# An antibody Fv against an ATP synthase delta/epsilon domain

The binder covered a patch of strands and adjoining loops on the ATP synthase F1 complex delta/epsilon subunit N-terminal domain-containing protein from the Microgenomates group. Exposed leucines lay there among charged and polar side chains, with backbone groups available for hydrogen bonding. All structures and outcomes here were computed rather than measured, and real binding may differ.

Target sequence: MISTLHVNIKAKDRIIYEGDVTAVTSFNDIGLFDILPLHENFISIVKNKVILHKNDAQREFKIEAGVLKVRDNKVNIYIGH

Starting Fv: VH: EVKLLESGGGLVKPGGSLKLSCTASGISISNSMLSWVRQIPEKRLEWVASILNDGNAFYPDSVAGRFTISRDNVRNILYLQMSSLRSEDTALYYCARGLLLDYWGQGTLVTVSS VL: DIVMTQAAFSNPVTLGTSASISCRSTKSNDKGEFPNPLYWYLQKPGQSPQLLIYQNSNRFSGVPNRFSSSGSGTDFTLRISRVEAEDVGVYYCAQLSVRSATFGGGTKLEIK

Structure prediction before any mutation:
């Protein structure tokens, strides 16, 4: 049984995606990073892509730039559209 | 700056045991998915174990019950405990990190032979 | 279970010409909200595998734009335009998940 984390991707006043996923992958200036369940508190810029992992499947969101925040097993991603 | 270094490979007889290590530097492994992938020389890659940061581990049927992946987050080391080894387990064993398997070590050779 | 099939060798190519490497999977990589995308890895002689393509068609950091990937469903092609000597190696397709990974058998790119 794999733990999940709650993800919210927002742009301005709209929700791009909200749901429970197994993991998140994105990119910052250093490179590629993953967020897994029970990740410590974390804030990063994000660019390029946000990839949501849901068990055996994956969905990408193409982004220009944004901010990712991890707290209390939740991932909030704010992108600028 | 990320470096993964495997060690612990060697020659072992069928039915024997061996424990591999993968020492990481440049990242803390405590927040990473980590995997072992093996390669029979000049042949295919085969995934053999993954471990999530919560300790959940996954194995293919070919090694389930014989191999155990584990991690020591304090020492920043990934392990693969192999037991009941067979000649078909002979391979170069890589550790790799991330959900995209975007970084790989250089491998450690395990030879299972009489 | 997933089976990914590749020919063991590409047709030998002349430097500067194009090469194509095929991969077929028993599990479709598309359809629905969360598809199962394809990945490509290159293993140069004496080196460990390196990620080339993620999420069907995205080139990983540092990968030249002469590499491209196309296909959908169960059939995929990695194309290399203007092949260079440094492109020699074995190319693996893969499908990855949180719980497993499956690799194709690898296709060795040969230069005439």
């Amino acid at each position: 049984m794999i733990s999940t984390l709650h993800v919210n991707i927002k742009a301005k006043d709209r929700i791009i995606y909200e749901g429970d996923v197994t993991a998140v992958t994105s990119f910052n200036d250093i490179g590629l990073f993953d967020i897994l369940p029970l990740h410590e508190n974390f804030i990063s810029i994000v660019k390029n892509k946000v990839i949501l992992h849901k068990n055996d499947a994956q969905r990408e969101f193409k982004i220009e730039a944004g901010v990712l925040k991890v707290r209390d097993n939740k991932v909030n991603i704010y992108i600028g559209h | 700056e990320v470096k993964l270094l495997e060690s612990g490979g060697g020659l072992v007889k069928p039915g024997g045991s061996l424990k591999l290590s993968c020492t990481a530097s440049g990242i803390s492994i405590s927040n990473s998915m980590l995997s072992w992938v093996r390669q029979i020389p000049e042949k295919r890659l085969e995934w053999v174990a993954s471990i999530l940061n919560d300790g959940n581990a996954f194995y293919p049927d070919s090694v389930a019950g014989r191999f155990t992946i584990s991690r020591d987050n304090v020492r920043n080391i990934l392990y693969l405990q192999m037991s009941s080894l067979r000649s078909e387990d002979t391979a170069l064993y890589y550790c790799a990190r991330g959900l995209l398997l975007d970084y790989w070590g250089q491998g450690t050779l395990v030879t299972v032979s009489s | 279970d997933i089976v990914m099939t590749q020919a063991a060798f590409s047709n030998p190519v002349t430097l500067g010409t194009s090469a194509s490497i095929s991969c077929r999977s028993t599990k479709s990589n598309d359809k629905g909200e969360f598809p199962n995308p394809l990945y490509w890895y290159l293993q140069k002689p004496g080196q460990s595998p390196q990620l080339l393509i993620y999420q069907n068609s995205n080139r990983f950091s540092g990968v030249p734009n002469r590499f491209s990937s196309s296909g959908s469903g169960t059939d995929f092609t990695l194309r290399i335009s203007r092949v260079e000597a440094e492109d020699v190696g074995v190319y693996y397709c893969a499908q990855l998940s949180v719980r497993s990974a499956t690799f194709g058998g690898g296709t060795k790119l040969e230069i005439k």

Binder residues carry HC or LC for the heavy or light chain, and residues without a prefix belong to the target. Numbering is sequential along each chain.

At the start, the HC lay over L32, D34 and L36 and reached E40, while the LC gathered around the stretch from I51 to E60. Each mutant was made from the working design, meaning the best so far, and compared with it.

## 1. HC M33V/HC L52Y/LC N36H

This triple swap was predicted to bind better and became the working design. In CDR-H1, HC V33 rested against L36, which the methionine had only grazed. In CDR-H2, HC Y52 also settled on L36, whereas the leucine had faced I2. LC H36, in CDR-L1, turned a glancing approach into packing against D56 and A57, with a hydrogen bond to the D56 backbone. Closer coverage of these patches probably outweighed lost contacts with H39 and A23, though no single swap could be credited.

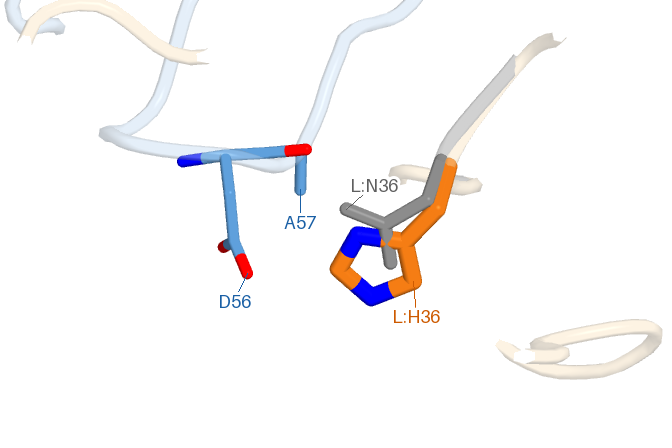
LC N36H is shown beside D56 and A57, with the old side chain gray, the new one orange and the target's residues blue. In every panel, a dashed line is a polar contact in that particular model; the text counts only contacts that most of the models share.

## 2. HC S32D/HC N53Q/HC L99Y

These swaps brought a large predicted loss. HC S32 had skimmed L36, and HC N53 had touched L36 and bonded to the P37 backbone. In CDR-H3, HC L99 had lain against D34 and H53. The mutant could not be placed reliably, so crowding by the tyrosine or repulsion between the new aspartate and D34 remained conjecture.

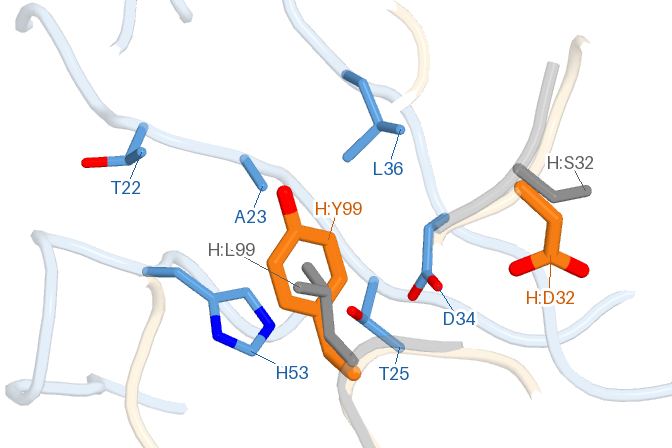
HC L99Y/HC S32D is laid onto the earlier design's pose near T25, D34, L36 and H53.

## 3. HC R97Y

With this lone swap, the Fv was predicted to bind far worse. The arginine, at the base of CDR-H3, had hydrogen-bonded to the L32 backbone, and no dependable binding arrangement emerged with tyrosine. A rigid ring may have been unable to match the arginine's reach or its support of the loop.

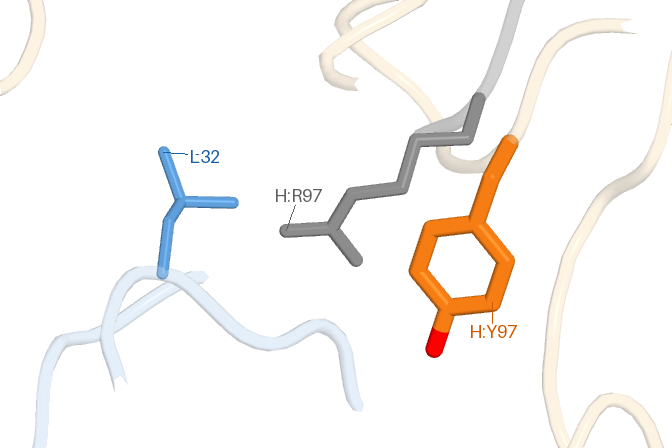
HC R97Y is shown next to L32.

## 4. LC Y39R

The predicted effect of arginine here was strongly negative. The CDR-L1 tyrosine had both packed against Q58 and hydrogen-bonded to it, and arginine kept only the bond. HC Y52 also came off L36, and framework residue LC Y54 lost F27 and N48. Despite new contacts with H39 and Q58 elsewhere, this suggested that the ring helped seat the wider interface.

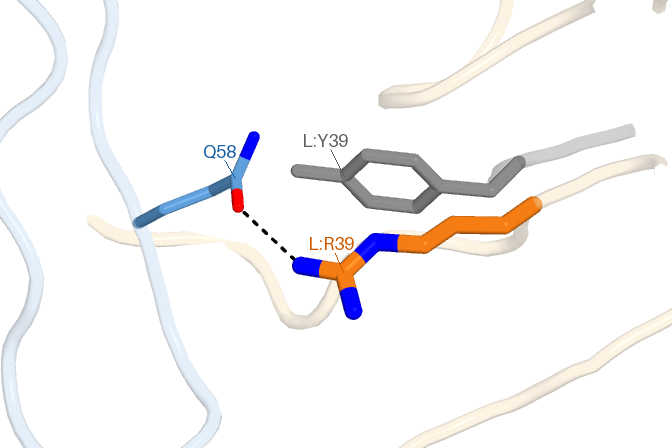
LC Y39R is shown beside Q58.

## 5. HC N31F

Phenylalanine at this CDR-H1 position left predicted binding about the same. A hydrogen bond to E40 gave way to packing against H39, apparently an even trade. The working design kept its asparagine.

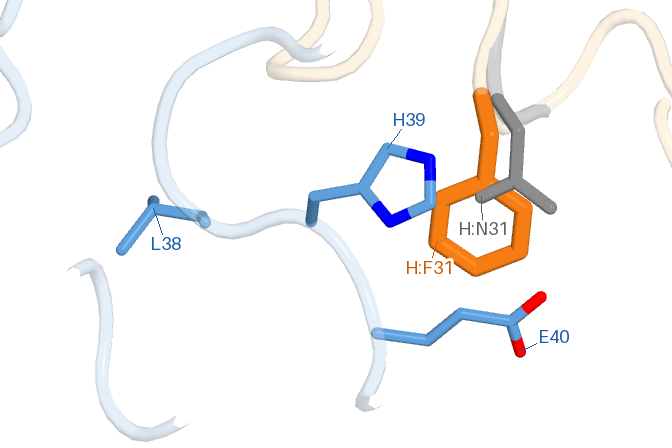
HC N31F appears with L38, H39 and E40.

## 6. HC L99S/LC L96Y/LC R99Y

This mutant was predicted to bind much worse. HC S99 kept the backbone bond to D34 and added hydrogen bonds to T25 and D34, but gave up the leucine's packing. In CDR-L3, LC Y96 lost the backbone bond to Q58, while LC Y99 met I2 as the arginine had. Contacts with N48, L32 and D56 also fell away. The new polar bonds seemingly could not repay these scattered losses.

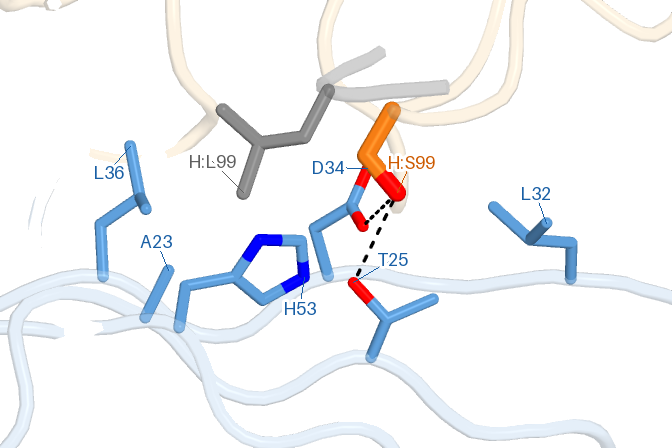
HC L99S is shown among A23, T25, L32, D34, L36 and H53.

## 7. HC R97G/LC F34L

The pair produced a steep predicted loss. LC F34 had nestled among Y17, L52, K54 and A57 through R59, a surface that leucine would probably fill less well. Glycine removed the HC side chain that reached the L32 backbone. The mutant's placement was too uncertain to show which mattered more.

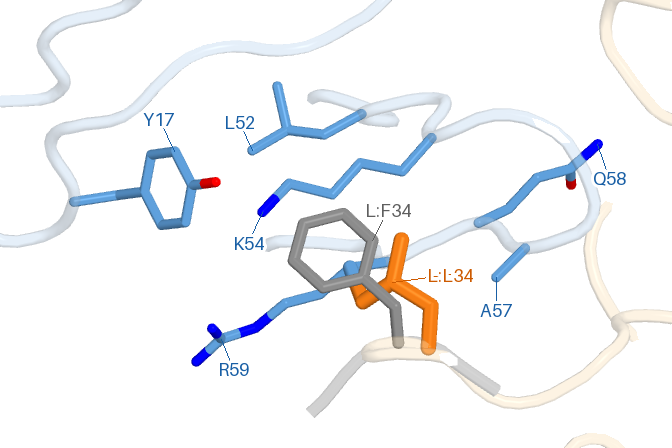
LC F34L is shown with Y17, L52, K54, A57, Q58 and R59.

## 8. HC L99A

Trimming this leucine to alanine had a negative predicted effect. The backbone bond to D34 survived, but packing against D34 and H53 vanished, and neighboring HC contacts with L36 and the L32 backbone went too. As a single swap, it indicated that the leucine's nonpolar bulk was useful in its own right.

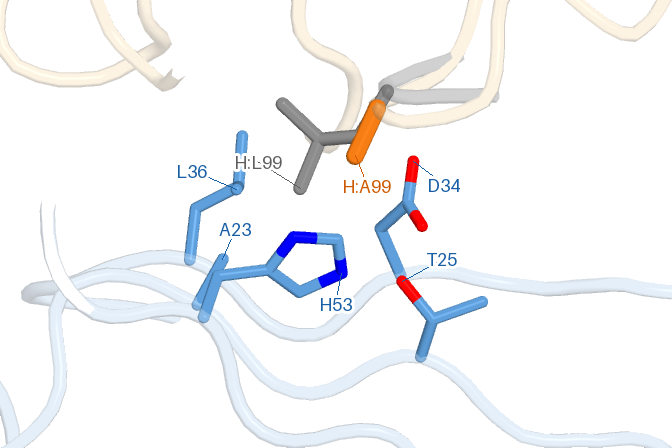
HC L99A appears near A23, T25, D34, L36 and H53.

## 9. HC G98R/LC E33W

Together these swaps were predicted to bind far worse. HC G98 had sat just within reach of D34, and LC E33 had formed a salt bridge with R59. No trustworthy complex was obtained. Tryptophan could not supply that charge pair, and arginine may have strained CDR-H3 where there had been no side chain.

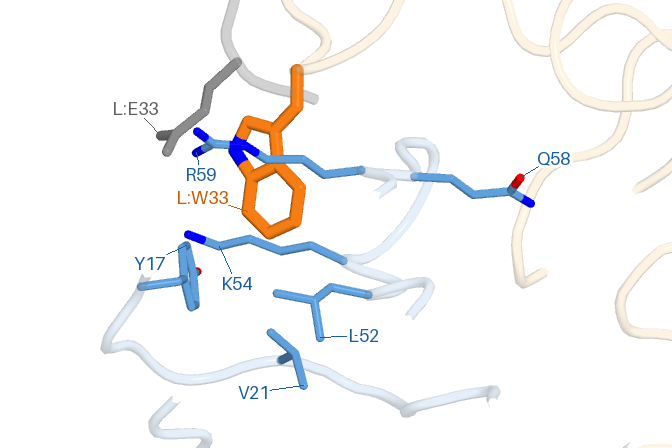
LC E33W is drawn with Y17, V21, L52, K54, Q58 and R59.

## 10. HC V33I/LC N58S/LC S97T

These conservative swaps gave a predicted loss. HC I33 still met L36, and LC T97 still met D56. In CDR-L2, however, LC N58 had hydrogen-bonded to K49 and E60, and the shorter serine reached only K49. LC F60 also left L32. The missing E60 bond was a plausible cause, although it was not isolated.

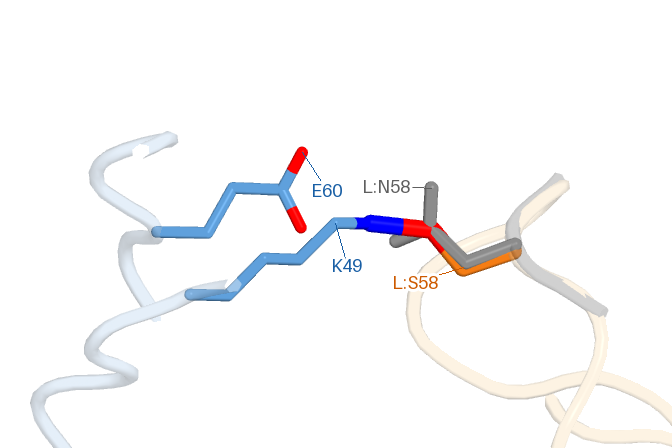
LC N58S is shown beside K49 and E60.

## 11. HC N31Y/HC L99Y/LC E33W

The predicted effect of this combination was sharply negative. It replaced the residues that bonded to E40, packed against D34 and H53, and paired with R59, and left the Fv without a well-defined position. Since an aromatic ring had been tolerated at HC position 31, suspicion fell more on the other swaps, both present in earlier large losses.

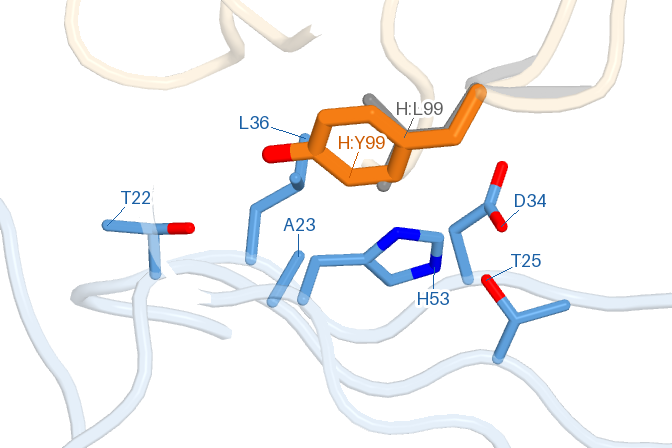
HC L99Y appears among T22, A23, T25, D34, L36 and H53.

## 12. HC D102G/LC P35S

This pair yielded a predicted gain and was carried forward. HC D102 had leaned on L32, which glycine hardly reached, while LC S35 preserved the proline's main-chain bond to Q58. HC N31 regained H39, but bonds to N48 and the L32 backbone disappeared. The contacts did not readily explain the gain, though removing a charge beside a leucine or relaxing CDR-L1 might have helped.

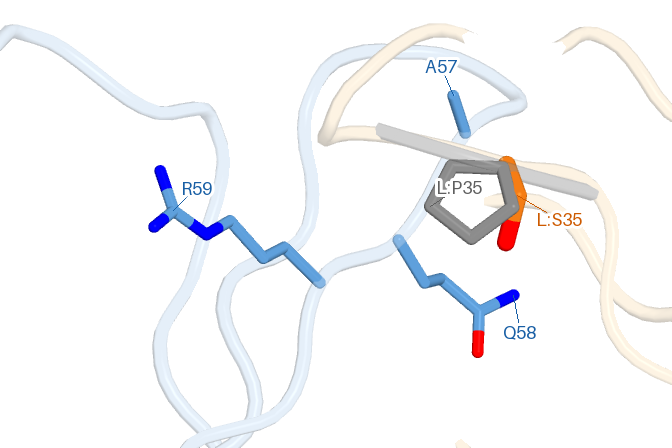
LC P35S is shown along A57, Q58 and R59.

## 13. HC F58N

The asparagine mutant was predicted to bind better and became the new working design. The CDR-H2 phenylalanine had rested on I2, whereas asparagine made no lasting target contact. Some packing at L36 and T22 was lost, but HC R97 recovered its bond to the L32 backbone and LC Y54 its bond to N48. Releasing I2 may have let the Fv settle more favorably elsewhere.

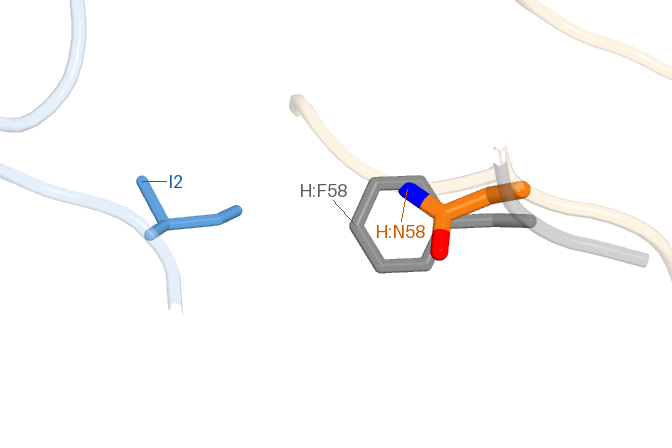
HC F58N is drawn with I2.

## 14. LC S35K

Lysine made no appreciable difference to predicted binding and was not kept. The main-chain bond to Q58 persisted, as it had with proline and serine, consistent with a contact that depended little on the side chain.

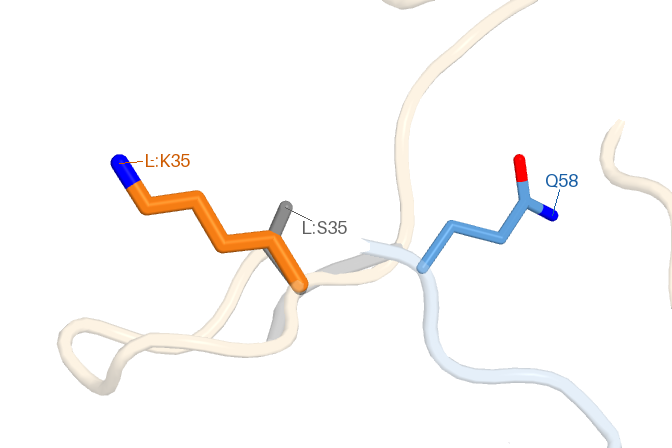
LC S35K is shown next to Q58.

## 15. HC V33K

This swap was predicted to bind worse. Valine had sat against L36, but lysine only brushed it, and LC contacts with N48 and H53 were lost. Although HC N53 picked up L36, a long, charged side chain seemed a poor substitute beside that leucine.

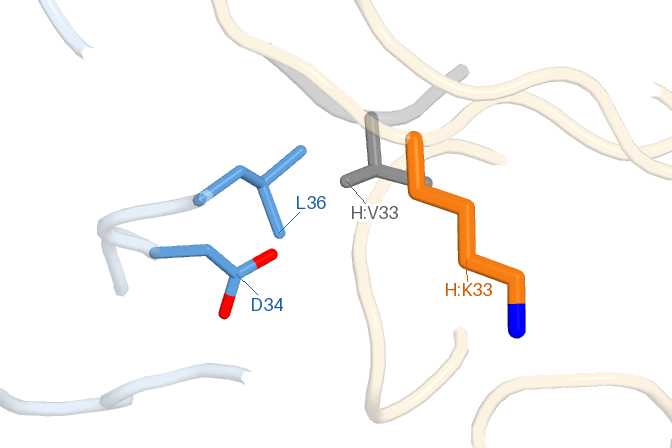
HC V33K appears beside D34 and L36.

## 16. HC Y103K

The predicted effect here was roughly neutral, and the tyrosine stayed. At the end of CDR-H3, it had packed against L32 and bonded to its backbone, while lysine did neither. These contacts were apparently dispensable, perhaps because other residues still covered L32.

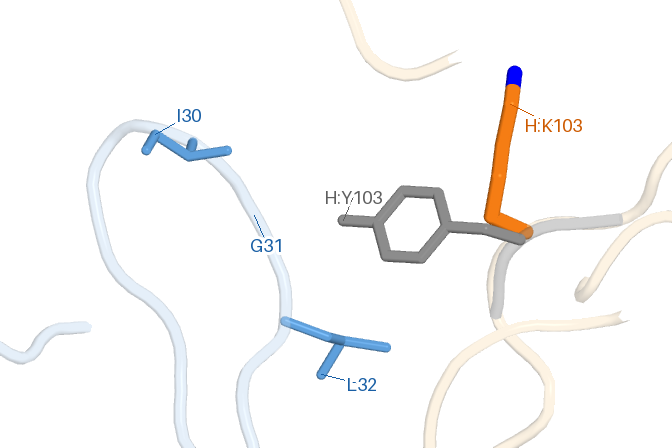
HC Y103K is shown near I30, G31 and L32.

## 17. HC L100F/LC P37N

This double swap led to a large predicted loss. HC F100 retained the leucine's contacts with T25 and L32 and extended to I51 and H53. LC N37 replaced proline's packing against Q58 with a hydrogen bond. Meanwhile, LC Y39 stopped packing against Q58, and LC Y54 lost N48 and K49, although other LC residues moved against Q58 and K49. Either swap could have disturbed the LC's fit despite the added contacts.

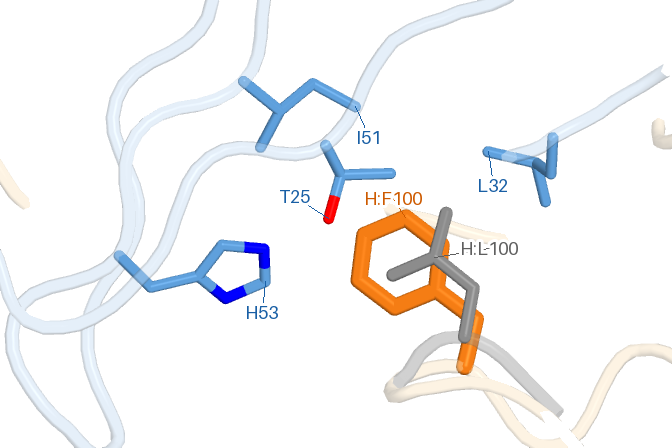
HC L100F is drawn with T25, L32, I51 and H53.

## The final design

The best design was mutant 13, carrying HC M33V/HC L52Y/HC F58N/HC D102G/LC P35S/LC N36H. It was predicted to bind far better than the starting Fv, and its interface was modelled with confidence.

Final Fv: VH: EVKLLESGGGLVKPGGSLKLSCTASGISISNSVLSWVRQIPEKRLEWVASIYNDGNANYPDSVAGRFTISRDNVRNILYLQMSSLRSEDTALYYCARGLLLGYWGQGTLVTVSS VL: DIVMTQAAFSNPVTLGTSASISCRSTKSNDKGEFSHPLYWYLQKPGQSPQLLIYQNSNRFSGVPNRFSSSGSGTDFTLRISRVEAEDVGVYYCAQLSVRSATFGGGTKLEIK

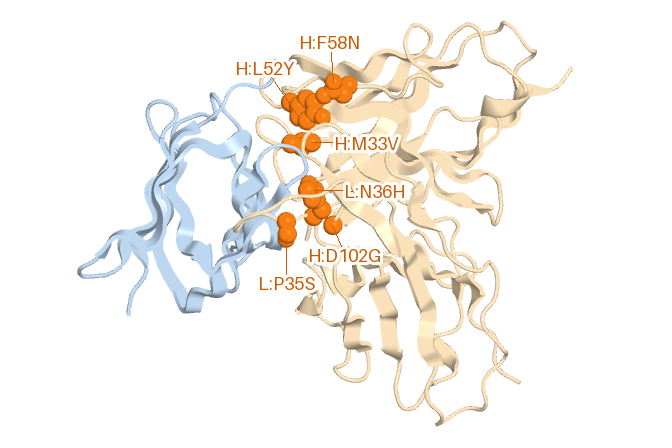
The final complex shows the target in pale blue and the binder in pale orange, with side chains that differ from the start as orange spheres.

## What this target wants from a binder

On the HC side, the predictions favored moderate nonpolar bulk: HC V33 against L36, accompanied by HC Y52, and HC L99 against D34 and H53, with HC L100 covering T25 and L32. They also favored keeping HC R97, although its hydrogen bond came and went and probably was not its only contribution.

On the LC side, they favored enclosing Q58 with the rings of LC F34, LC P37 and LC Y39, backed by main-chain bonds from LC positions 35 and 96. Polar partners surrounded this center, with LC E33 at R59, LC H36 at D56, and LC N58 at K49 and E60. Apart from LC Y39, these side-chain preferences rested on combined swaps.

HC positions 31 and 103 and LC position 35 tolerated their single swaps, and HC position 58 did better with asparagine than phenylalanine. The predictions argued against lysine at HC position 33, shrinking HC L99, and replacing LC Y39 with arginine. Every mutant that added bulk at HC positions 98 to 100 also fared much worse, though always alongside other swaps.